Side-chain swaps in an antibody Fv modelled against TusB

The target was the sulfurtransferase complex subunit TusB from Alteromonadaceae: MIVNITQSHLAPSQLAFLQLLNEDDIIIFRADGVYAYAELIKSLSKPNSLTLKEDCLARGINGAHSVTMSELIKLQQTHQQWITL

The starting Fv, numbered sequentially along each chain, was: VH: EVQLQESGPSLVKPSQTLSLTCSVTGDSIKSGFWNWIRKFPGNKLEYMGYILVHDFTLYNPSLKSRISITRDTSKNQYYLQLNSVTTEDTATYYCARLSQTGENNYWGQGTTLTVSS VL: DVLMTQTPLSLPVSLGDQASISCRSSQSLSGSDGNALLEWYLQKPGQSPKLLIYKVSNRASGVPDRFSGSGSGTDFTLKISRVEAEDLGVYYCFQKIFGPYTFGAGTKLELK

Modelled complex:
């Protein structure tokens, strides 16, 4: 599963959902979700987190493992289910 | 305790393909960022790339036409291939698990590979 | 690529000296949230690199408190308050914010 985080603040139920993700699930911080990156990465036990480089640059956020949109598109070819929070 | 160990040939001829294995114990390679780094003679370090879940890879653009990183999760191993090597690829090669926060970093001992005719 | 410039490249010391190593990046590593993913490594002869400092100023597990990191923006510093024999080797700064991730050229800490 690939989970997009596009909001700077998540509800408690959404945070609980993130804790239930499996080891092969990916979290992508994009749009305003890049603001939540620094806080969420501290509390998440899920090491597969990416940030969208364009959204980070636009907002002055330093995201580890930033990827471009063209790099991210390669991930769409994995036939994984995508959801957005 | 996570442990990484590089293995492969110590000598490769120019124009051939360099192939290295990283064997991992103490954690599964099914998740996380699994990296390759090399150190040249003269102590310069170069980050080469990583592999992530679903075989997602990111490569140093200077190597992108020549590098391939793959994995076998059933063996808990990941691999480096570097094509069309020259003597400038002579280095000590490290595999490493680098965390996003930096606090859980694990490196192999390194393996020295010489490119020589 | 983000260029990481370390100074000095060689730092001769006596045991018990203070040591200071500078790392300057070609672009700011600090975001609007103040976080920077800048690390310091020590590589002793015959060993792999060992993490000393992560996120500018946080000591890795088992690293003595004589090591301290500081800085922001483009300027970062590693300090050793009293150099011990086990501290000799090559020190590297490393950024993992902008791909490709880049190391400084290294600073060799050696006895006078």
């Amino acid at each position: 599963m690939i989970v997009n985080i596009t909001q700077s603040h998540l509800a408690p139920s959404q945070l609980a959902f993130l804790q239930l993700l499996n080891e092969d699930d990916i979290i992508i911080f994009r749009a305003d979700g890049v603001y939540a990156y620094a806080e969420l990465i501290k509390s998440l036990s899920k090491p597969n987190s990416l940030t969208l480089k364009e959204d980070c640059l636009a907002r002055g956020i330093n995201g580890a493992h930033s990827v471009t949109m063209s790099e991210l598109i390669k991930l769409q070819q994995t036939h994984q289910q995508w959801i957005t929070l | 305790e996570v442990q990484l160990q590089e293995s492969g040939p110590s000598l490769v001829k120019p124009s051939q393909t360099l192939s290295l294995t990283c064997s991992v114990t103490g954690d599964s390679i099914k998740s996380g960022f699994w990296n390759w780094i090399r150190k040249f003679p003269g102590n310069k370090l170069e980050y080469m790339g990583y592999i992530l879940v679903h075989d997602f890879t990111l490569y140093n653009p200077s190597l992108k036409s020549r590098i391939s990183i793959t994995r076998d999760t059933s063996k808990n191993q990941y691999y480096l291939q570097l094509n069309s090597v020259t003597t400038e690829d002579t280095a000590t090669y490290y595999c490493a698990r680098l965390s996003q926060t930096g606090e859980n970093n694990y490196w192999g001992q390194g393996t020295t590979l010489t490119v020589s005719s | 690529d983000v260029l990481m410039t370390q100074t000095p490249l060689s730092l001769p010391v006596s045991l018990g000296d203070q040591a200071s190593i500078s790392c300057r990046s070609s672009q700011s590593l600090s975001g609007s949230d103040g976080n920077a993913l800048l690390e310091w490594y020590l590589q002793k002869p015959g060993q792999s690199p060992k993490l000393l400092i992560y996120k500018v100023s946080n000591r890795a597990s088992g690293v003595p408190d004589r090591f301290s990191g500081s800085g922001s923006g483009t300027d970062f510093t590693l300090k050793i308050s009293r150099v011990e024999a086990e501290d000799l080797g090559v020190y590297y700064c490393f950024q993992k914010i902008f791909g490709p991730y880049t190391f400084g050229a290294g600073t060799k800490l050696e006895l006078k």

All structures and binding effects described here, however plausible, were computed rather than measured.

Step 1. Heavy-chain p.Ser31Tyr (CDR-H1) and p.Leu52Phe (CDR-H2) replaced residues that lay against target Glu23 and target Asn48 and Leu50, respectively. Relative to the running best, the starting design, the pair weakened the predicted association. Both rings kept those contacts and Phe52 also reached target Ile26, so the contacts did not explain the loss.

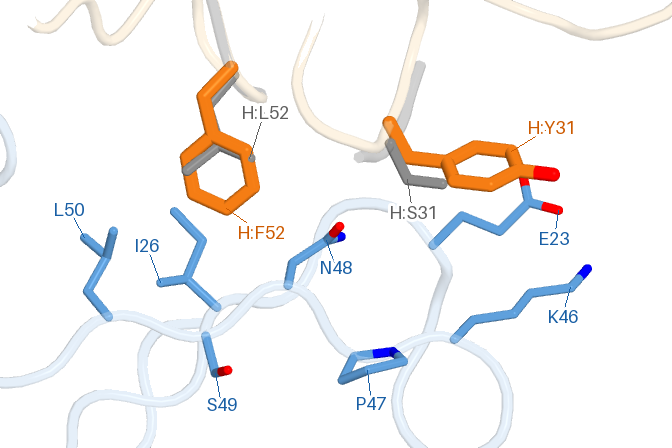
Heavy-chain p.Ser31Tyr and p.Leu52Phe near target Glu23, Ile26, Asn48 and Leu50, with old side chains gray, new ones orange and target residues blue. Throughout, dashed lines are the polar contacts of just the one model drawn; the discussion ignores those that don't recur across predictions.

Step 2. Heavy-chain p.Leu52Asn changed the same leucine, while light-chain p.Leu29Met (CDR-L1) changed one whose backbone hydrogen-bonded to target Asn62. When introduced together, they severely impaired predicted binding, leaving no reliable pose. A polar amide may have suited target Leu50 poorly, although neither swap was tested alone.

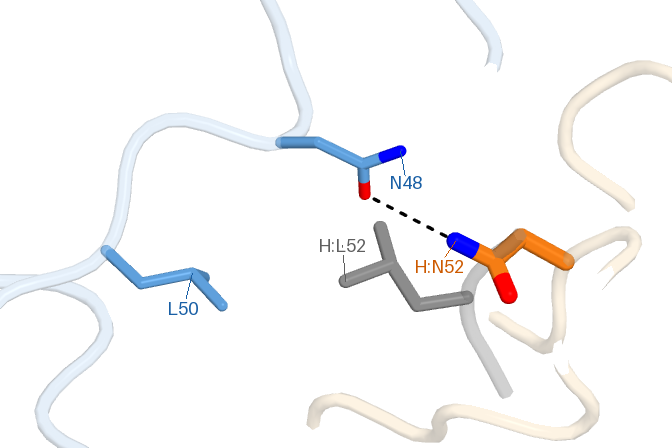
Heavy-chain p.Leu52Asn with target Asn48 and Leu50.

Step 3. Heavy-chain p.His54Lys replaced a histidine that hydrogen-bonded to the target Asp24 backbone and touched Ile26, Thr78 and Gln80; light-chain p.Ile97Asn (CDR-L3) replaced an isoleucine resting on target Asn62. Carrying both, the binder formed a stronger modelled interaction and became the running best. Lys54 kept the backbone bond and added one to target Gln80, while Asn97 bonded to target Gly63 and Ser66. The light-chain Gly31 backbone also engaged target Asn62. Polar partners probably suited these target loops, though the credit could not be divided.

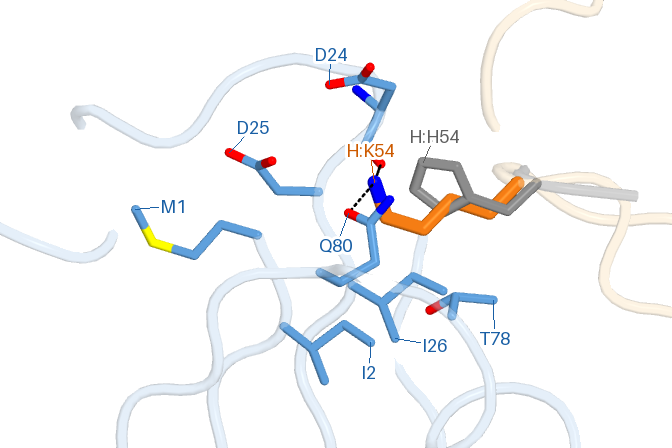
Heavy-chain p.His54Lys with target Ile2, Asp24, Ile26 and Gln80.

Step 4. Heavy-chain p.Leu58Ile altered a CDR-H2 residue lying against target Val67 and Glu71. The computed outcome was essentially flat, and the running best was retained. Isoleucine preserved both contacts, suggesting that either aliphatic shape fitted, while some light-chain hydrogen bonds rearranged.

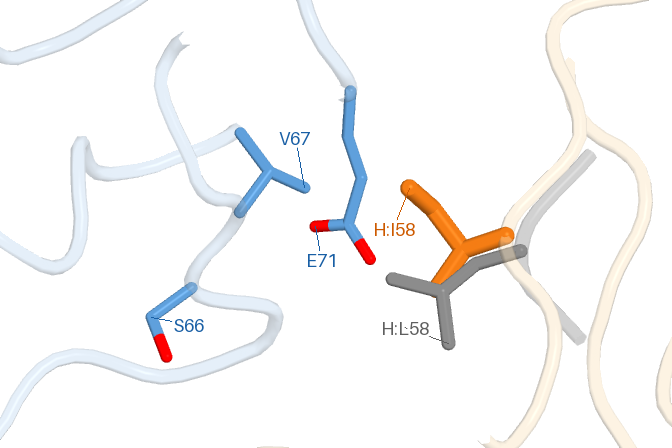
Heavy-chain p.Leu58Ile with target Val67 and Glu71.

Step 5. Heavy-chain p.Phe33Asn and p.Phe56Leu removed two rings, the first contacting target Leu50 and His65, the second target Leu50, Val67, Glu71 and Leu75. The predicted association was far weaker than that of the running best, and the binder could not be placed with confidence. One or both rings probably provided important cover for this largely hydrophobic patch.

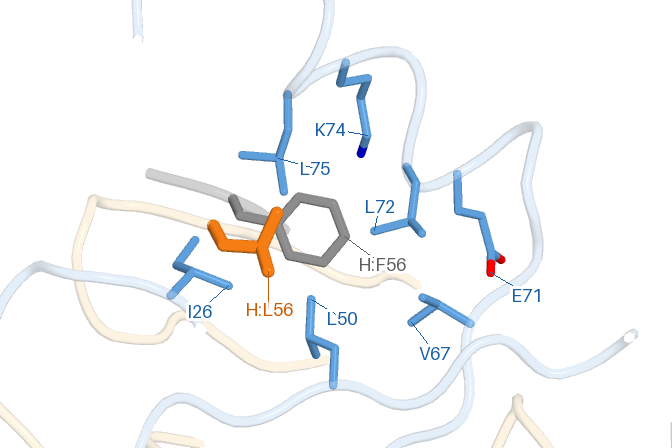
Heavy-chain p.Phe56Leu, laid onto the earlier design's pose, with target Leu50, Val67, Glu71 and Leu75.

Step 6. Heavy-chain p.Tyr50Ile replaced a tyrosine that grazed target Leu50 and Val67; light-chain p.Phe98Leu replaced a CDR-L3 ring set against target Lys53, Leu57 and Ser66. Together they greatly impaired modelled binding, and no dependable pose emerged. The smaller side chains may have left gaps at the interface or given the binder's loops less support.

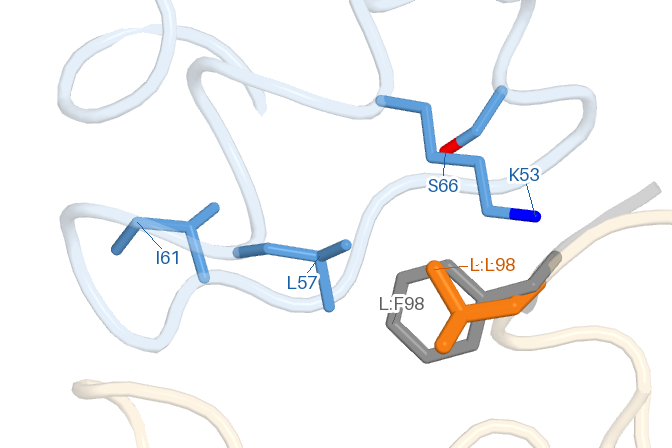
Light-chain p.Phe98Leu with target Lys53, Leu57 and Ser66.

Step 7. Heavy-chain p.Ser31Glu changed the serine beside target Glu23, and light-chain p.Ser28Asn changed one that brushed target Asn62. The variant formed a weaker predicted interaction than the running best. Glu31 reached target Pro47 but brought its negative charge close to Glu23, a plausible penalty, while Asn28 made no lasting contact.

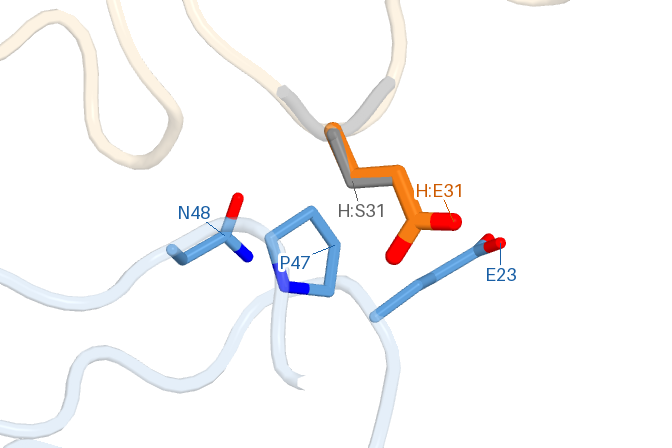
Heavy-chain p.Ser31Glu with target Glu23 and Pro47.

Step 8. Heavy-chain p.Leu52Pro replaced the leucine on target Asn48 and Leu50, and light-chain p.Gly31Ala replaced the glycine bonded to target Asn62. The computed outcome was strongly negative, with the pose left uncertain. Adding proline and removing glycine both restrict a backbone, so either swap could have distorted its loop.

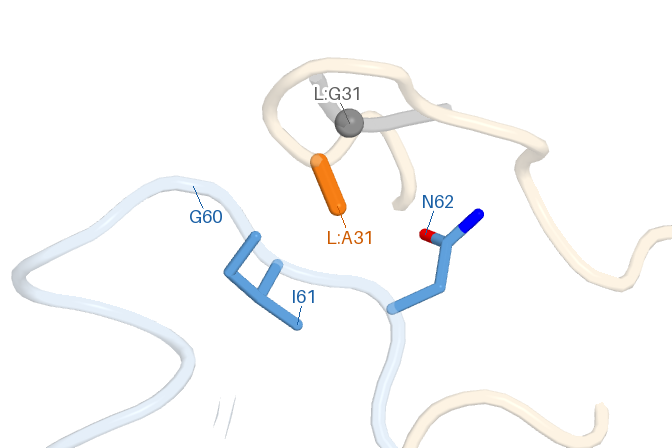
Light-chain p.Gly31Ala with target Gly60, Ile61 and Asn62.

Step 9. Heavy-chain p.Lys30Asn and p.Lys54Asn changed one lysine touching target Glu23 and another bonded to target Asp24 and Gln80. Relative to the running best, they sharply weakened the predicted association, and no convincing complex was obtained. Losing long, positive side chains beside the target's acidic Glu23–Asp25 loop was a likely cause.

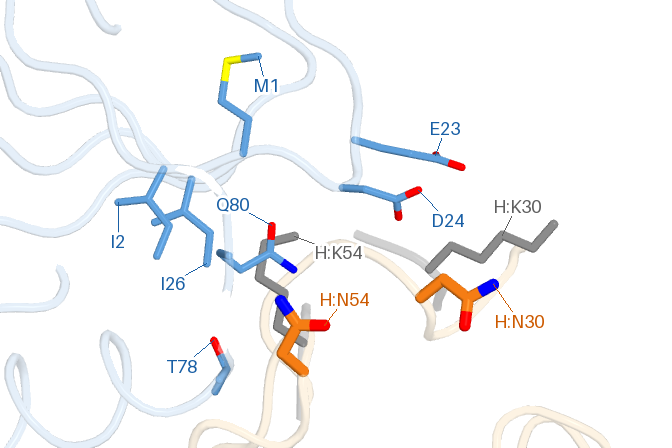
Heavy-chain p.Lys30Asn and p.Lys54Asn with target Glu23, Asp24 and Gln80.

Step 10. Light-chain p.Asp33Asn neutralized a CDR-L1 residue resting on target Ile61. Introduced alone, it impaired predicted binding. The contact survived, and light-chain Asn97 gained a hydrogen bond to target Asn62, so the contacts offered no explanation. The carboxylate may have helped to shape CDR-L1.

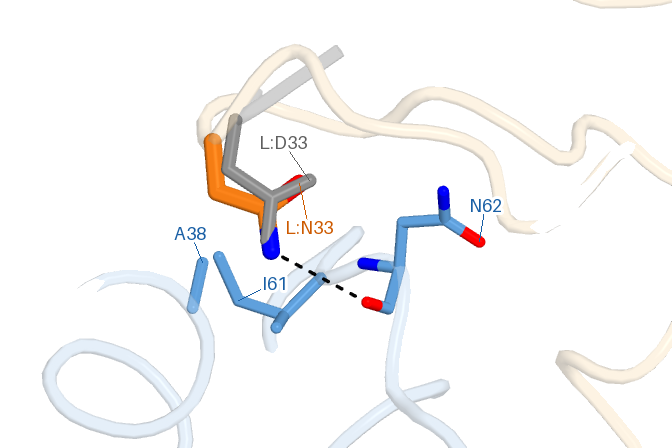
Light-chain p.Asp33Asn with target Ala38, Ile61 and Asn62.

Step 11. Heavy-chain p.Ser28Thr altered a residue with no persistent target contact, and light-chain p.Asp33Ser shortened the aspartate on target Ile61. Carrying both, the binder formed a weaker modelled interaction than the running best. Thr28 only skimmed target Glu23, Ser33 lost hold of the target, and the bond from light-chain Gly31 to target Asn62 disappeared. Together with step 10, this suggested a preference for aspartate.

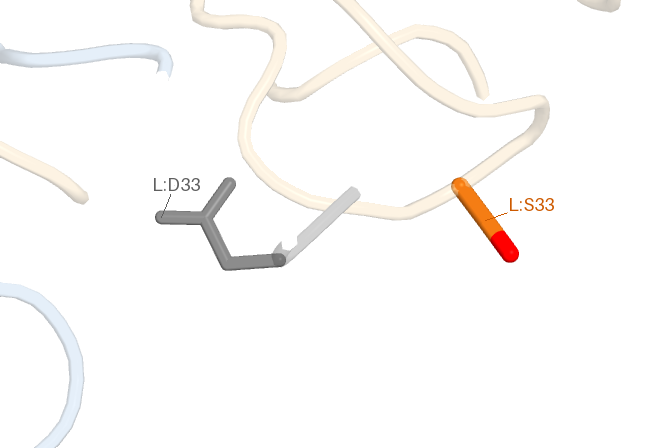
Light-chain p.Asp33Ser, with the old binder laid onto the new pose and no target residue close enough to draw.

Step 12. Heavy-chain p.Lys54His restored the original residue beside target Asp24 and Gln80, while light-chain p.Lys96Arg changed a lysine in marginal contact with target Ala64 and His65. The computed outcome was negative for binding. His54 lacked the hydrogen bond to target Gln80, Arg96 stayed peripheral, and light-chain Gly31 and Gly99 lost their backbone bonds to the target. This fitted a preference for Lys54 without isolating it.

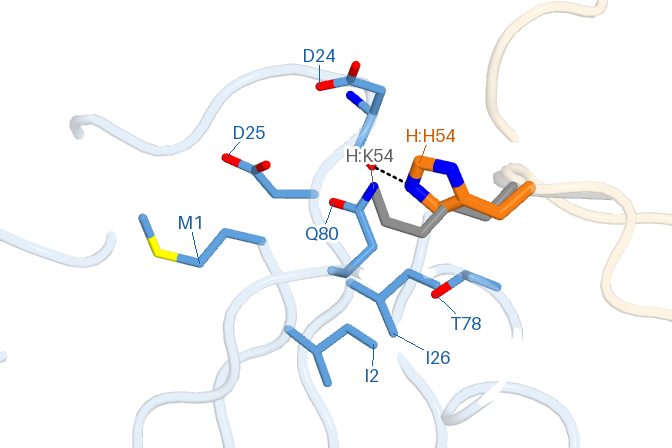
Heavy-chain p.Lys54His with target Asp24, Ile26, Thr78 and Gln80.

Step 13. Heavy-chain p.Val53Ser replaced a CDR-H2 valine nestled against target Asp24, Ile26 and Asn48. The swap strengthened the predicted association and was carried into the running best. Ser53 hydrogen-bonded to target Asn48 and the Asp24 backbone, and heavy-chain Lys54 exchanged its bond to that backbone for a salt bridge with Asp24. The small hydroxyl apparently satisfied polar groups that valine could only cover.

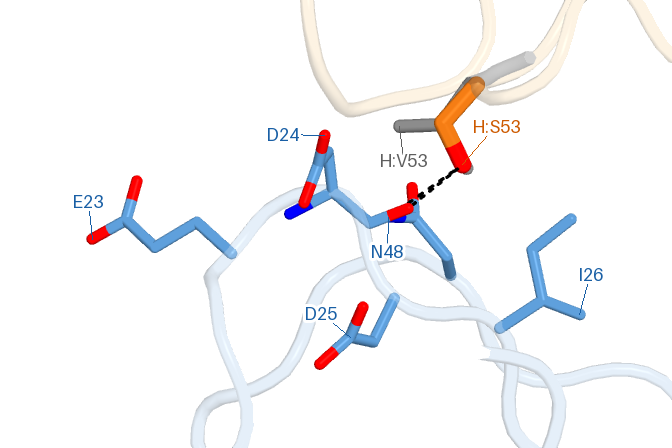
Heavy-chain p.Val53Ser with target Asp24, Ile26 and Asn48.

Step 14. Light-chain p.Leu29Val shortened the residue whose backbone bonded to target Asn62. It had no appreciable effect on modelled binding and was not kept. The bond persisted, presumably because it did not involve the side chain.

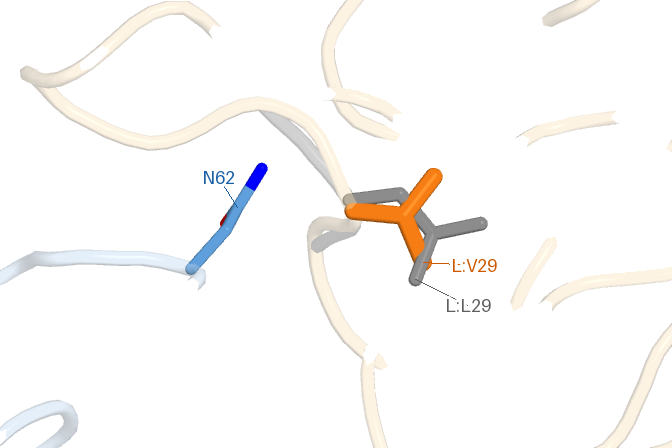
Light-chain p.Leu29Val with target Asn62.

Step 15. Heavy-chain p.Ser31His placed a ring where serine had touched target Glu23. The resulting predicted interaction was weaker than that of the running best. His31 kept that contact, but heavy-chain Lys54 lost target Gln80, and the heavy-chain Thr57 backbone lost its bond to target Lys74. Extra bulk may have shifted the heavy chain, a reading compatible with steps 1 and 7.

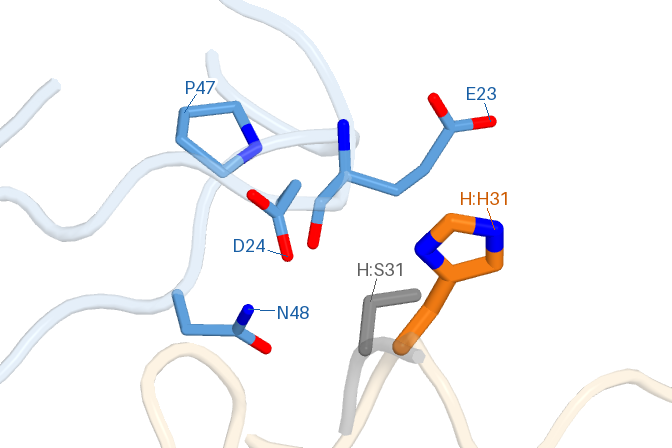
Heavy-chain p.Ser31His with target Glu23, Asp24 and Pro47.

Step 16. Light-chain p.Leu37Phe enlarged a CDR-L1 residue contacting target Ala64 and His65. The computed outcome was about level, leaving the running best unchanged. Phe37 lay along target Asn62, Gly63 and Ala64, while heavy-chain Gln100 lost contacts with target Pro47, Ser49 and His65. Gains and losses may have cancelled.

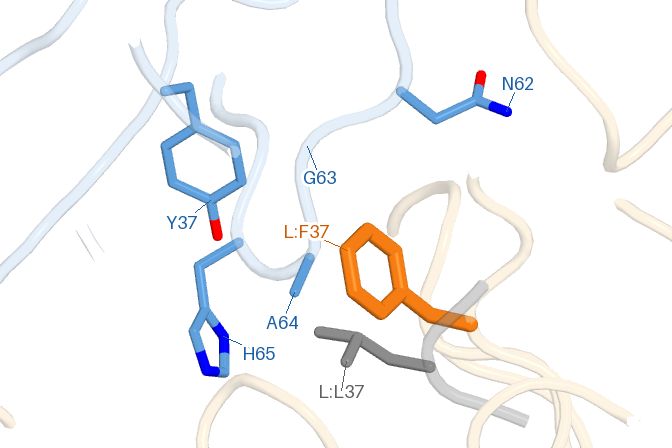
Light-chain p.Leu37Phe with target Asn62, Gly63, Ala64 and His65.

Step 17. Heavy-chain p.Gln100Asn (CDR-H3) shortened a residue that touched target Pro47 and bonded to Ser49 and His65; light-chain p.Gly34Gln changed one with no stable target contact. The pair strengthened the predicted association and entered the running best. Asn100 showed only a hydrogen bond to target His65, and Gln34 remained unengaged, so the contacts did not account for the gain, and neither swap could be credited alone.

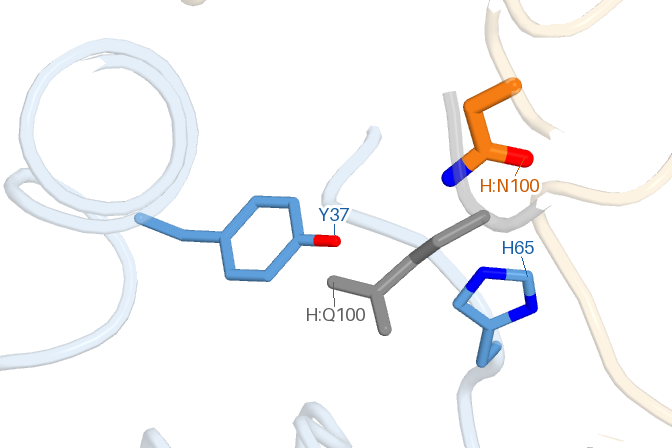
Heavy-chain p.Gln100Asn, with the old binder laid onto the new pose, near target Tyr37 and His65.

The best design overall carried heavy-chain p.Val53Ser, p.His54Lys and p.Gln100Asn with light-chain p.Gly34Gln and p.Ile97Asn. Its interface was modelled with confidence, and its predicted binding far exceeded that of the starting design.

Its sequence was: VH: EVQLQESGPSLVKPSQTLSLTCSVTGDSIKSGFWNWIRKFPGNKLEYMGYILSKDFTLYNPSLKSRISITRDTSKNQYYLQLNSVTTEDTATYYCARLSNTGENNYWGQGTTLTVSS VL: DVLMTQTPLSLPVSLGDQASISCRSSQSLSGSDQNALLEWYLQKPGQSPKLLIYKVSNRASGVPDRFSGSGSGTDFTLKISRVEAEDLGVYYCFQKNFGPYTFGAGTKLELK

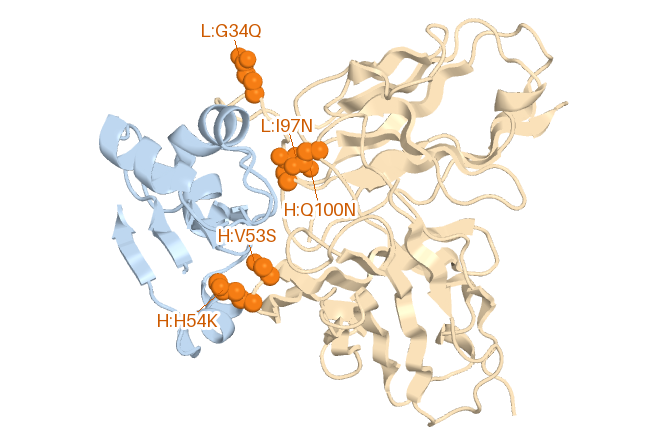
The whole final complex, with the target pale blue, the binder pale orange and side chains that differ from the start as orange spheres.

The predictions favored hydrophobic cover with polar edges. Heavy-chain Phe33, Leu52, Phe56 and an aliphatic residue at 58 covered the target surface around Leu50, Val67 and Leu75, while light-chain Phe98 lay on target Lys53 and Leu57. Near target Asp24, Asn48 and Gln80, the models preferred a small hydroxyl at heavy-chain 53 and, less certainly, lysine at 54. The target's Gly60–Ser66 loop was held mainly by hydrogen bonds, from CDR-L1 backbone atoms, light-chain Asp33, Asn35, Asn97 and Tyr101, and heavy-chain Asn100. Light-chain positions 29 and 37 each tolerated another hydrophobic residue.

The predictions disfavored larger or acidic residues at heavy-chain 31 and the loss of light-chain Asp33. On evidence from paired swaps only, they also argued against replacing heavy-chain Leu52, shrinking the interface aromatics, or removing the lysines beside the target's acidic loop.